A glutamate projects from a loop at the edge of a β-sheet in the DUF397 domain-containing protein from Nocardia, beside a surface of mostly small or hydrophobic side chains. A nanobody is modelled against this site and mutated in rounds, each starting from the current lead. All structures and outcomes are computational predictions, based on a model's assessment of the interface rather than on measurement.

Target sequence: MSTWFKSTFSGGEKTCVEVAHRSDAVLIRDSKYTGRDADQPIITVPPVDWPAFLSLAAAGDSGIVNDELSLTVYASGNAVIACGETSLAYNAEEWEAFAKGIAAGEFDRL

Starting nanobody: QLQLVESGGGLVQPGGSLRLSCEASGFTFDEYVTYWYRQAPGKQRELVAFILDEEGISYADSVKGRFTISRDNAKNTVYLQMNSLRPEDTAIYYCVTDELYGYTAERYWGKGTPVTVSS

This is the structural model for those sequences.
């Protein structure tokens, strides 16, 4: 079972970007989800694409990461991660905390 | 109620140009990211470009310098100008948007417009 974690810049009660590292993928989900676990949308990022994704997120930039994966950062600071049929939306506070965690090296894959 | 209608596809020679249009009803583009995807027969669907606003535009490497995405808010229409077309650009092109519901998003797809590039 993958261990989900969030940025240390997210408060303990705050909703957030959650990430899990697996041997063959990096998984992203939204802590705001309240439905059935089996139905929770999860974005899967190939490990080779993870550094490029982090670089976009840390810079506050929008961009395409691979054939299916994109990041859009709105002027409001809201962000959407889209991959295939799945999109995850984050508010400005959630995204800022995620970006700060990236800058601190918290989401780097070893 | 939310609808996306693509148009402008067709048959064109290599090196030629087409402009695809995606007209929206039931919502306004200026609040949502809009994508162009394409899928050739027997191949995986691929993201071509997206636009959030004039400064929030991105392209796949395979089309950079050849394709331009734009939006006309007065016409509630997103365009994909495709220049220097190649046979490998042959595909059905889909307009896609994400409708945001608080912290979740739902993707809406148009029916697609076919583009064929052949001599």
């Amino acid at each position: 079972m993958s261990t989900w974690f969030k940025s240390t810049f997210s408060g303990g009660e705050k909703t957030c970007v959650e990430v899990a590292h697996r041997s063959d993928a990096v998984l992203i989900r939204d802590s705001k989800y309240t439905g059935r676990d089996a139905d929770q949308p999860i974005i899967t990022v190939p490990p080779v694409d993870w550094p490029a994704f982090l670089s976009l997120a840390a810079a506050g930039d929008s961009g395409i990461v691979n054939d299916e994966l994109s990041l859009t950062v709105y002027a409001s600071g809201n962000a959407v991660i889209a991959c295939g049929e799945t999109s995850l939306a984050y508010n400005a506070e959630e995204w800022e905390a995620f970006a700060k965690g990236i800058a601190a090296g918290e989401f780097d894959r070893l | 109620q939310l609808q996306l209608v693509e148009s402008g596809g067709g048959l064109v020679q290599p090196g030629g140009s087409l402009r695809l249009s995606c007209e929206a009803s039931g919502f306004t583009f200026d609040e949502y990211v809009t994508y162009w995807y394409r899928q050739a027969p027997g191949k995986q669907r691929e993201l071509v470009a997206f636009i959030l606003d004039e400064e929030g535009i991105s392209y796949a490497d395979s089309v950079k310098g050849r394709f331009t995405i734009s939006r006309d808010n007065a016409k509630n229409t997103v365009y994909l100008q495709m220049n220097s077309l190649r046979p490998e650009d042959t595909a059905i092109y889909y307009c896609v948007t994400d409708e945001l519901y608080g912290y979740t998003a739902e993707r809406y797809w148009g029916k697609g417009t076919p583009v064929t590039v052949s001599s």

In the starting model, the nanobody's Arg45 forms a salt bridge with that glutamate, target Glu85, and its Trp109 rests against the same residue. Nanobody Leu47 lies on target Ile64 and makes a backbone hydrogen bond to target Asp67, which sits close to the like charge of nanobody Glu46. Beside these framework contacts, the CDR loops cover the strands. All mutations below are in the nanobody.

The first round tests Tyr32Trp + Tyr103Val + Arg107Lys. Tyr32 in CDR1 grazes target Tyr74. In CDR3, Tyr103 lies against target Lys32 and Asn91, while Arg107 contacts target Glu85 and hydrogen-bonds to the Gly84 backbone. The modelled interface deteriorates sharply, leaving no reliable pose. Lysine keeps the charge but may lack arginine's hydrogen-bonding geometry, although the three effects cannot be separated.

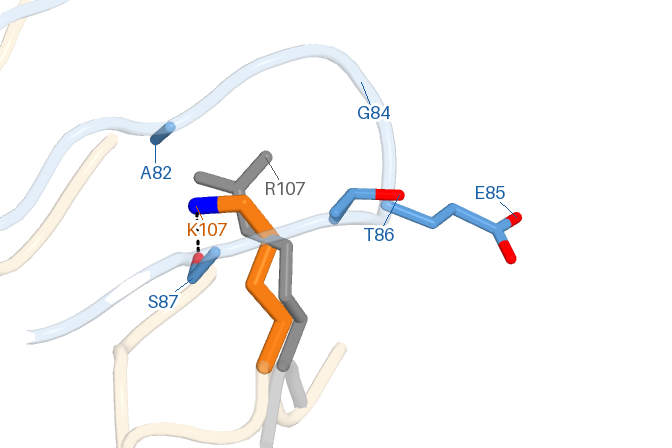
Arg107Lys near target Gly84 and Glu85, with the old side chain in gray, the new in orange and target residues in blue. Dashes in these pictures mark polar contacts in a single prediction; some don't hold up in repeat predictions, and the text doesn't count them.

Round 2 makes Phe50Gly + Ser58Arg + Asp98Asn. In CDR2, Phe50 covers target Ser62, Gly63, Ile64 and Ser70, and Ser58 meets target Gly63 and Ile64. Asp98 in CDR3 hydrogen-bonds to target Ser87. The set is predicted to be severely damaging. The nanobody cannot be placed with confidence, plausibly because glycine removes a broad packing surface while arginine crowds the same patch.

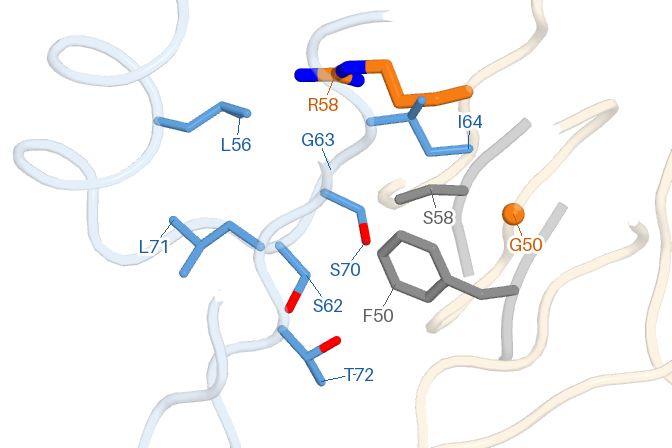
Ser58Arg and Phe50Gly beside target Ser62, Gly63, Ile64 and Ser70.

Round 3 alters CDR3 with Thr104Ala + Ala105Ser, where Thr104 brushes target Ala89 and Ala105 rests on target Ser87. The pair is computed to be unfavorable. No dependable pose emerges, so a preference for nonpolar character at 105 is only a conjecture.

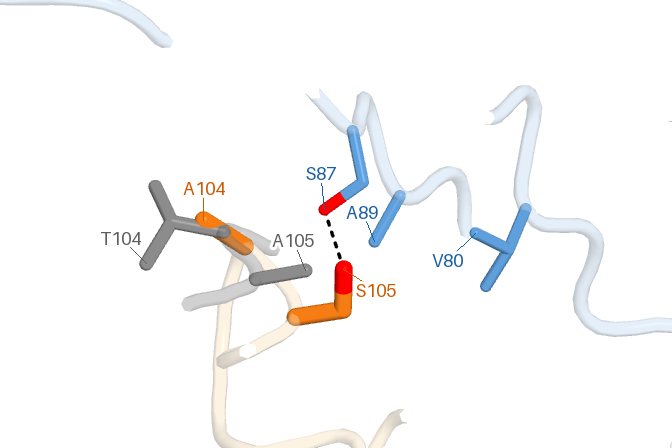
Ala105Ser and Thr104Ala with target Val80, Ser87 and Ala89.

In round 4, Tyr32Leu + Thr104Phe + Arg107Tyr replaces light contacts with target Tyr74 and Ala89, along with the arginine at target Gly84 and Glu85. The modelled interface deteriorates greatly and the pose becomes uncertain. Losing a positive charge beside the glutamate may contribute.

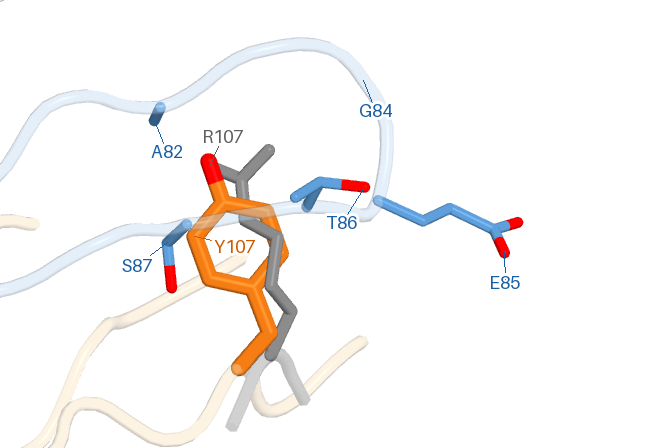
Arg107Tyr beside target Gly84, Glu85 and Ser87.

Round 5 combines Ser58Thr + Tyr59Lys + Arg107Trp. Ser58 sits on target Gly63 and Ile64, Tyr59 just reaches that isoleucine, and Arg107 engages the glutamate loop. The result is computed to be highly unfavorable, with no trustworthy placement. Tryptophan probably cannot reproduce arginine's polar contacts, though the CDR2 mutations may also matter.

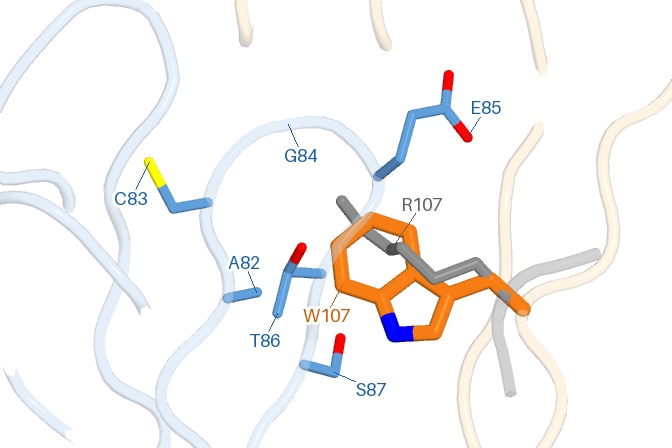
Arg107Trp, laid onto the earlier design's pose, near target Gly84, Glu85 and Ser87.

Round 6 applies Phe50His + Ser58Tyr to residues that both lie over target Gly63 and Ile64. The pair is predicted to be very damaging, and no credible pose remains. A more polar ring at 50 and a much bulkier residue at 58 may both suit this patch poorly.

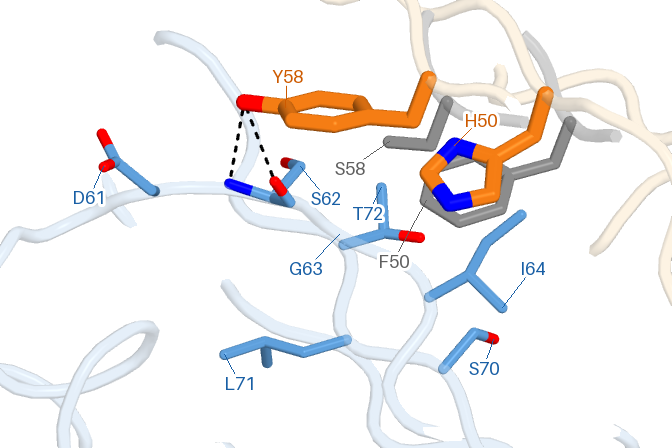
Phe50His and Ser58Tyr facing target Gly63, Ile64 and Ser70.

Round 7 introduces Gly102Asp + Tyr103Gly in CDR3. Gly102 skims target Ala89, and Tyr103 leans on target Lys32 and Asn91. The modelled interface improves, and this variant becomes the current lead. Asp102 has no persistent partner, and Gly103 only grazes target Asp30, Lys32 and Ala89. These contacts do not explain the gain, which might reflect a changed loop shape.

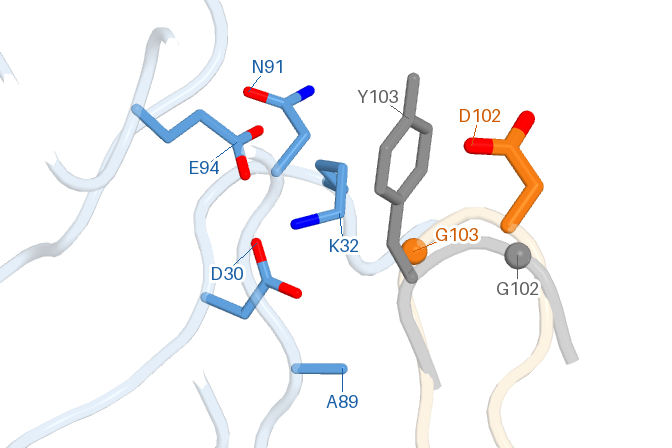
Tyr103Gly and Gly102Asp near target Asp30, Lys32, Ala89 and Asn91.

Round 8 tries Phe50Tyr + Leu100Ile + Thr104Val. Phe50 covers the patch around target Ile64, Leu100 in CDR3 contacts target Tyr74 and Val80, and Thr104 lightly touches target Ala89. The combination is computed to be strongly unfavorable and yields no reliable pose. Burying a new hydroxyl at 50 is one possible cost.

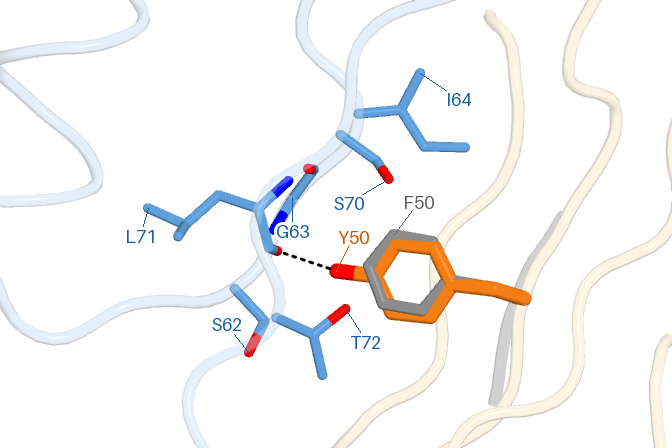
Phe50Tyr against target Ser62, Gly63, Ile64 and Ser70.

Round 9 makes Leu100Val + Thr104Tyr + Ala105Val. Leu100 lies on target Tyr74 and Val80, while Thr104 just reaches target Ala89 and Ala105 skims target Ser87 and Ala89. The set is predicted to be advantageous and is carried forward. Val100 contacts target Tyr74, Asn78 and Val80, Tyr104 meets target Lys32, and Val105 rests on target Val80 and Ala89. Fuller packing, together with new hydrogen bonds to target Thr72 and Asn78, seems to outweigh the bonds lost by nanobody Asp98 and Arg107.

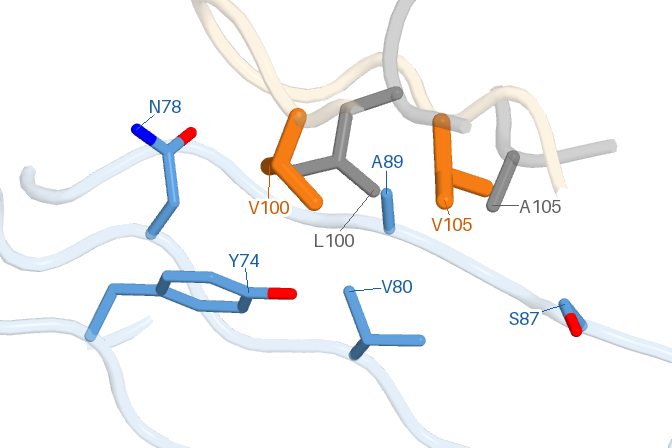
Leu100Val and Ala105Val with target Tyr74, Asn78, Val80 and Ala89.

In round 10, Asp98Arg + Arg107Leu replaces residues that now make only glancing contacts, Asp98 with target Tyr74 and Val80, and Arg107 with target Ala82 and Ser87. The modelled interface deteriorates severely, and the pose is unresolved. Such light contacts hardly account for this, but the original charges may help organize CDR3.

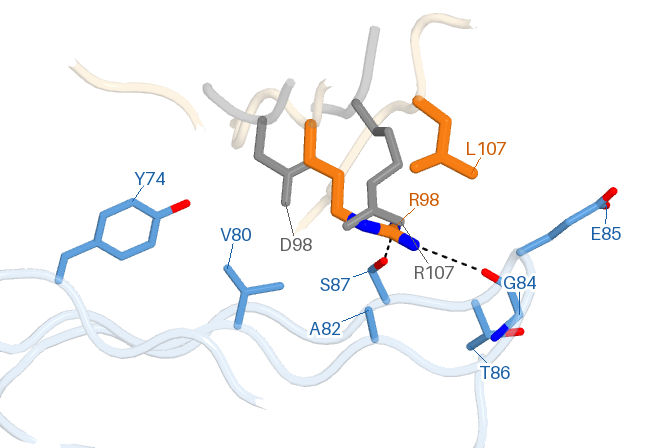
Asp98Arg and Arg107Leu near target Val80, Ala82, Glu85 and Ser87.

Round 11 tests Ser58Thr + Val105Thr, with Ser58 on target Gly63 and Ile64, and Val105 on target Val80 and Ala89. The pair is predicted to be highly damaging. Thr58 keeps the same partners, while Thr105 leaves target Val80 and hydrogen-bonds to Ser87. Nanobody Val100 also loses target Tyr74 and Asn78. The new polar bonds apparently fail to repay the lost packing, and the extra methyl at 58 may add a cost.

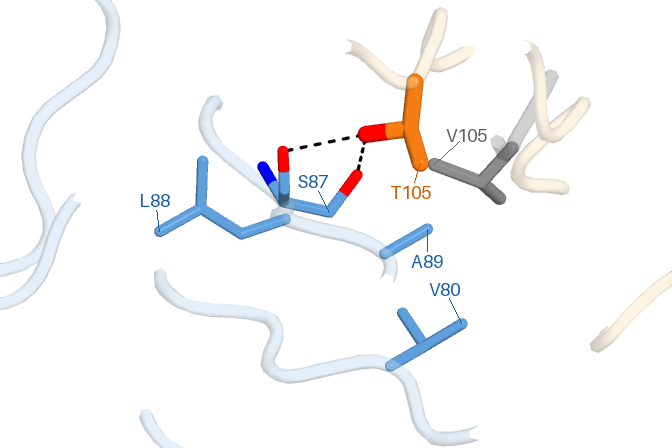
Val105Thr beside target Val80, Ser87, Leu88 and Ala89.

Round 12 brings Val33Ile + Thr34Asp + Ile57Arg. Val33 in CDR1 contacts target Thr72 and Tyr74, while neighboring Thr34 and CDR2's Ile57 have no lasting target contact. The change is computed to be favorable and joins the current lead. Ile33 spans target Thr72 and Val80, and the other two still lack steady partners. Nanobody Tyr35, Phe50 and Asp98 regain target Ala82, Ser70 and Ser87, respectively. The longer aliphatic side chain may reseat the nanobody, though indirect effects of the other mutations remain possible.

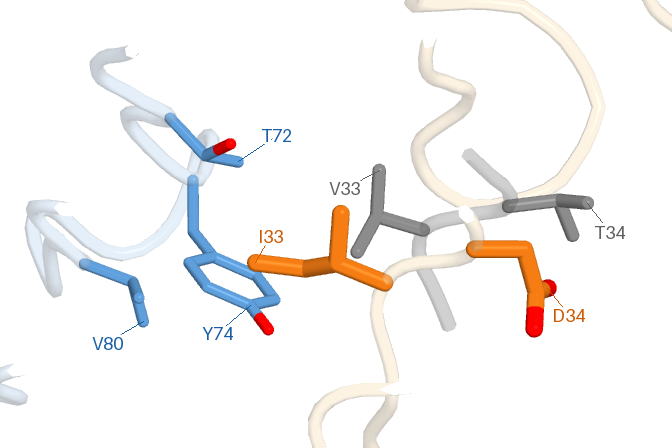
Val33Ile and Thr34Asp with target Thr72, Tyr74 and Val80.

Round 13 makes Ile33Trp + Asp98His, where Ile33 rests on target Thr72 and Val80 and Asp98 hydrogen-bonds to target Ser87. A large deterioration of the modelled interface follows. Trp33 spreads over target Ser62, Thr72, Val73 and Tyr74, but His98 loses the hydrogen bond, and packing on target Asp67, Ser70 and Ala82 disappears. The bulky indole may lever the nanobody out of position.

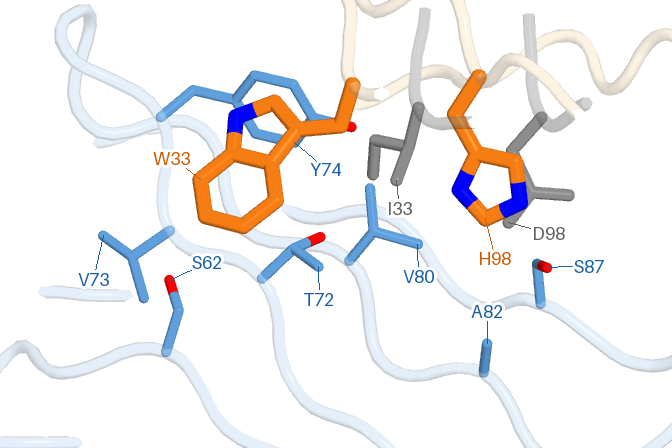
Ile33Trp and Asp98His near target Thr72, Tyr74, Val80 and Ser87.

Round 14 alters CDR1 with Glu31Asn + Tyr35His. Glu31 brushes target Tyr74 and Asn78, and Tyr35 lies on target Ala82. The pair is computed to be very unfavorable. Asn31 stays peripheral, His35 makes no stable contact, and nanobody Arg107 stops packing against target Glu85. The smaller ring probably falls short of the alanine.

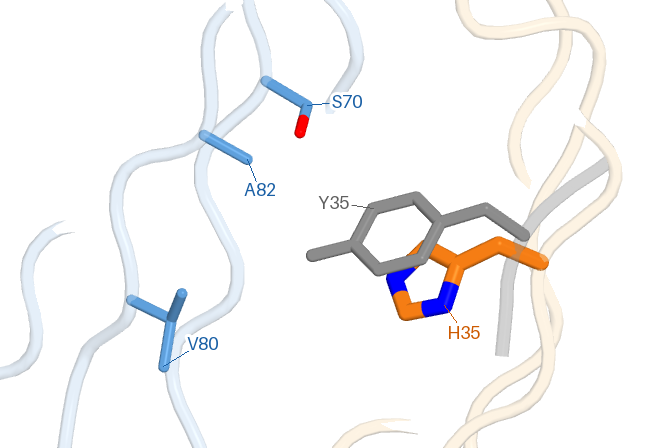
Tyr35His opposite target Ser70, Val80 and Ala82.

Round 15 tests Tyr59His + Arg107His. Tyr59 grazes target Ile64, while Arg107 contacts target Glu85 and hydrogen-bonds to target Ser87 and the Gly84 backbone. The modelled interface deteriorates steeply. His59 keeps the faint contact, but His107 retains only the bond to target Ser87, suggesting that arginine's reach and guanidinium group matter at this loop.

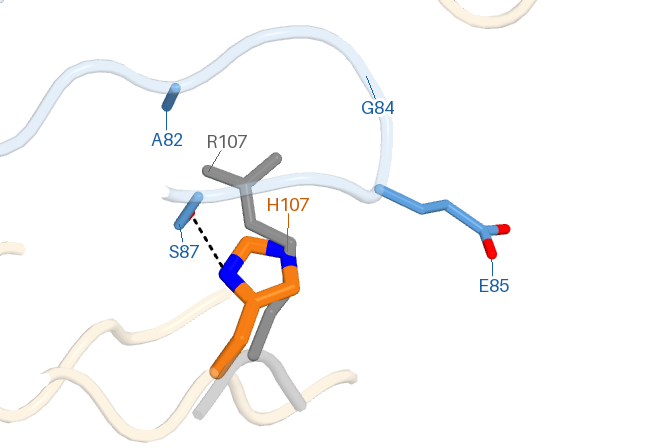
Arg107His beside target Gly84, Glu85 and Ser87.

Round 16 combines Phe50Leu + Leu52Asp + Val105Asn. Phe50 covers target Gly63, Ile64 and Ser70, Leu52 in CDR2 contacts target Thr72 and Tyr74, and Val105 lies along target Ser87 to Ala89. These mutations are predicted to be severely damaging. Leu50 reaches only target Ile64, Asp52 trades target Tyr74 for a hydrogen bond to Ser62, and Asn105 bonds to target Ser87 but loses Leu88. Polar bonds again seem a poor exchange for nonpolar coverage.

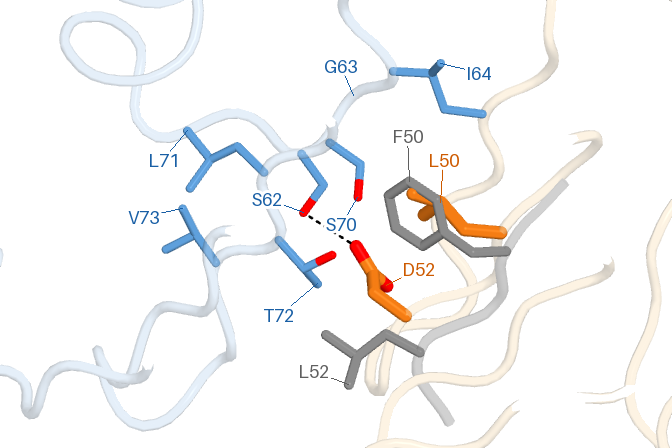
Phe50Leu and Leu52Asp near target Ser62, Ile64, Ser70 and Thr72.

Round 17 introduces Gly56Val + Ser58Ala in CDR2. Gly56 has no regular partner, and Ser58 now only skims target Ser62, Gly63 and Ile64. The modelled interface improves, and both mutations are kept. Val56 just reaches target Ser62, while Ala58 settles onto target Gly63 and Ile64. A methyl group probably fits there without the cost of stripping water from a hydroxyl.

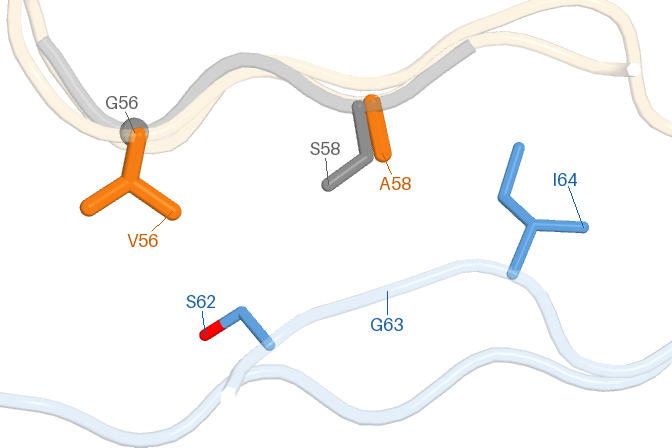
Ser58Ala and Gly56Val with target Ser62, Gly63 and Ile64.

In round 18, Ile33Asp + Leu52Ile changes residues that share target Thr72, with Ile33 also on target Val80 and Leu52 on target Tyr74. The outcome is computed to be strongly unfavorable. Asp33 hydrogen-bonds to target Thr72 and Tyr74 but leaves Val80, Ile52 keeps only target Thr72, and nanobody Tyr35 loses target Ala82. Partly burying a carboxylate is a likely penalty.

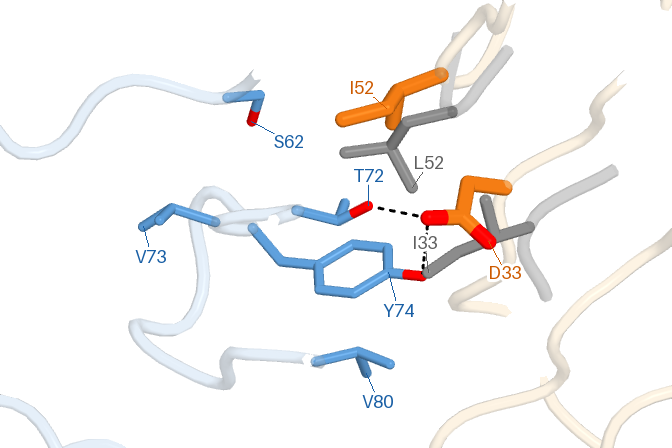
Ile33Asp and Leu52Ile against target Thr72, Tyr74 and Val80.

Round 19 tries Glu31Gly + Ile33Val + Asp102Tyr. Glu31 grazes target Tyr74, Ile33 contacts target Thr72 and Val80, and Asp102 has no steady partner. The set is predicted to be damaging. The Gly31 backbone hydrogen-bonds to target Tyr74, Val33 shifts from target Val80 to Tyr74, and Tyr102 stays unengaged. The shorter reach at 33 may be responsible.

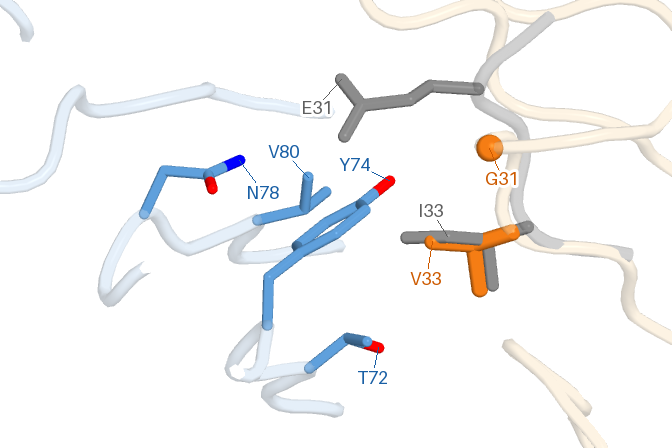
Ile33Val and Glu31Gly near target Thr72, Tyr74 and Val80.

The best design is the lead from round 17, carrying Val33Ile + Thr34Asp + Gly56Val + Ile57Arg + Ser58Ala + Leu100Val + Gly102Asp + Tyr103Gly + Thr104Tyr + Ala105Val. Its interface is modelled with confidence and is predicted to be far better than the starting one.

Its sequence is: QLQLVESGGGLVQPGGSLRLSCEASGFTFDEYIDYWYRQAPGKQRELVAFILDEEVRAYADSVKGRFTISRDNAKNTVYLQMNSLRPEDTAIYYCVTDEVYDGYVERYWGKGTPVTVSS

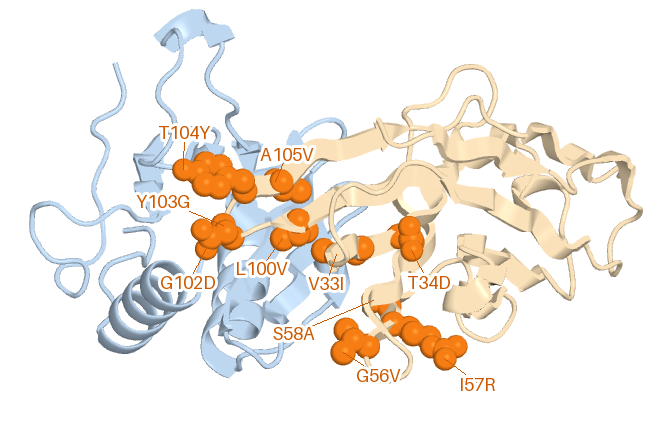
The whole final complex, with the target in pale blue, the nanobody in pale orange and side chains that differ from the start as orange spheres.

The predictions favor closely fitting, largely nonpolar side chains across this target's strands. These are phenylalanine at 50 and alanine at 58 over target Gly63 and Ile64, isoleucine at 33 and leucine at 52 around target Thr72, tyrosine at 35 on target Ala82, valine at 100 on target Val80, and valine at 105 along target Ser87 to Ala89. Toward the edges, they favor glycine at 103 and tyrosine at 104 beside target Lys32, aspartate at 98 bonded to target Ser87, and arginine at 107 joining framework Arg45 and Trp109 around target Glu85. Because mutations were always made in groups, each preference is an inference. The predictions argue against replacing the nanobody's Phe50 or Arg107, adding bulk at 58, placing a large ring at 33, or exchanging nonpolar packing at 33, 52 or 105 for hydrogen bonds.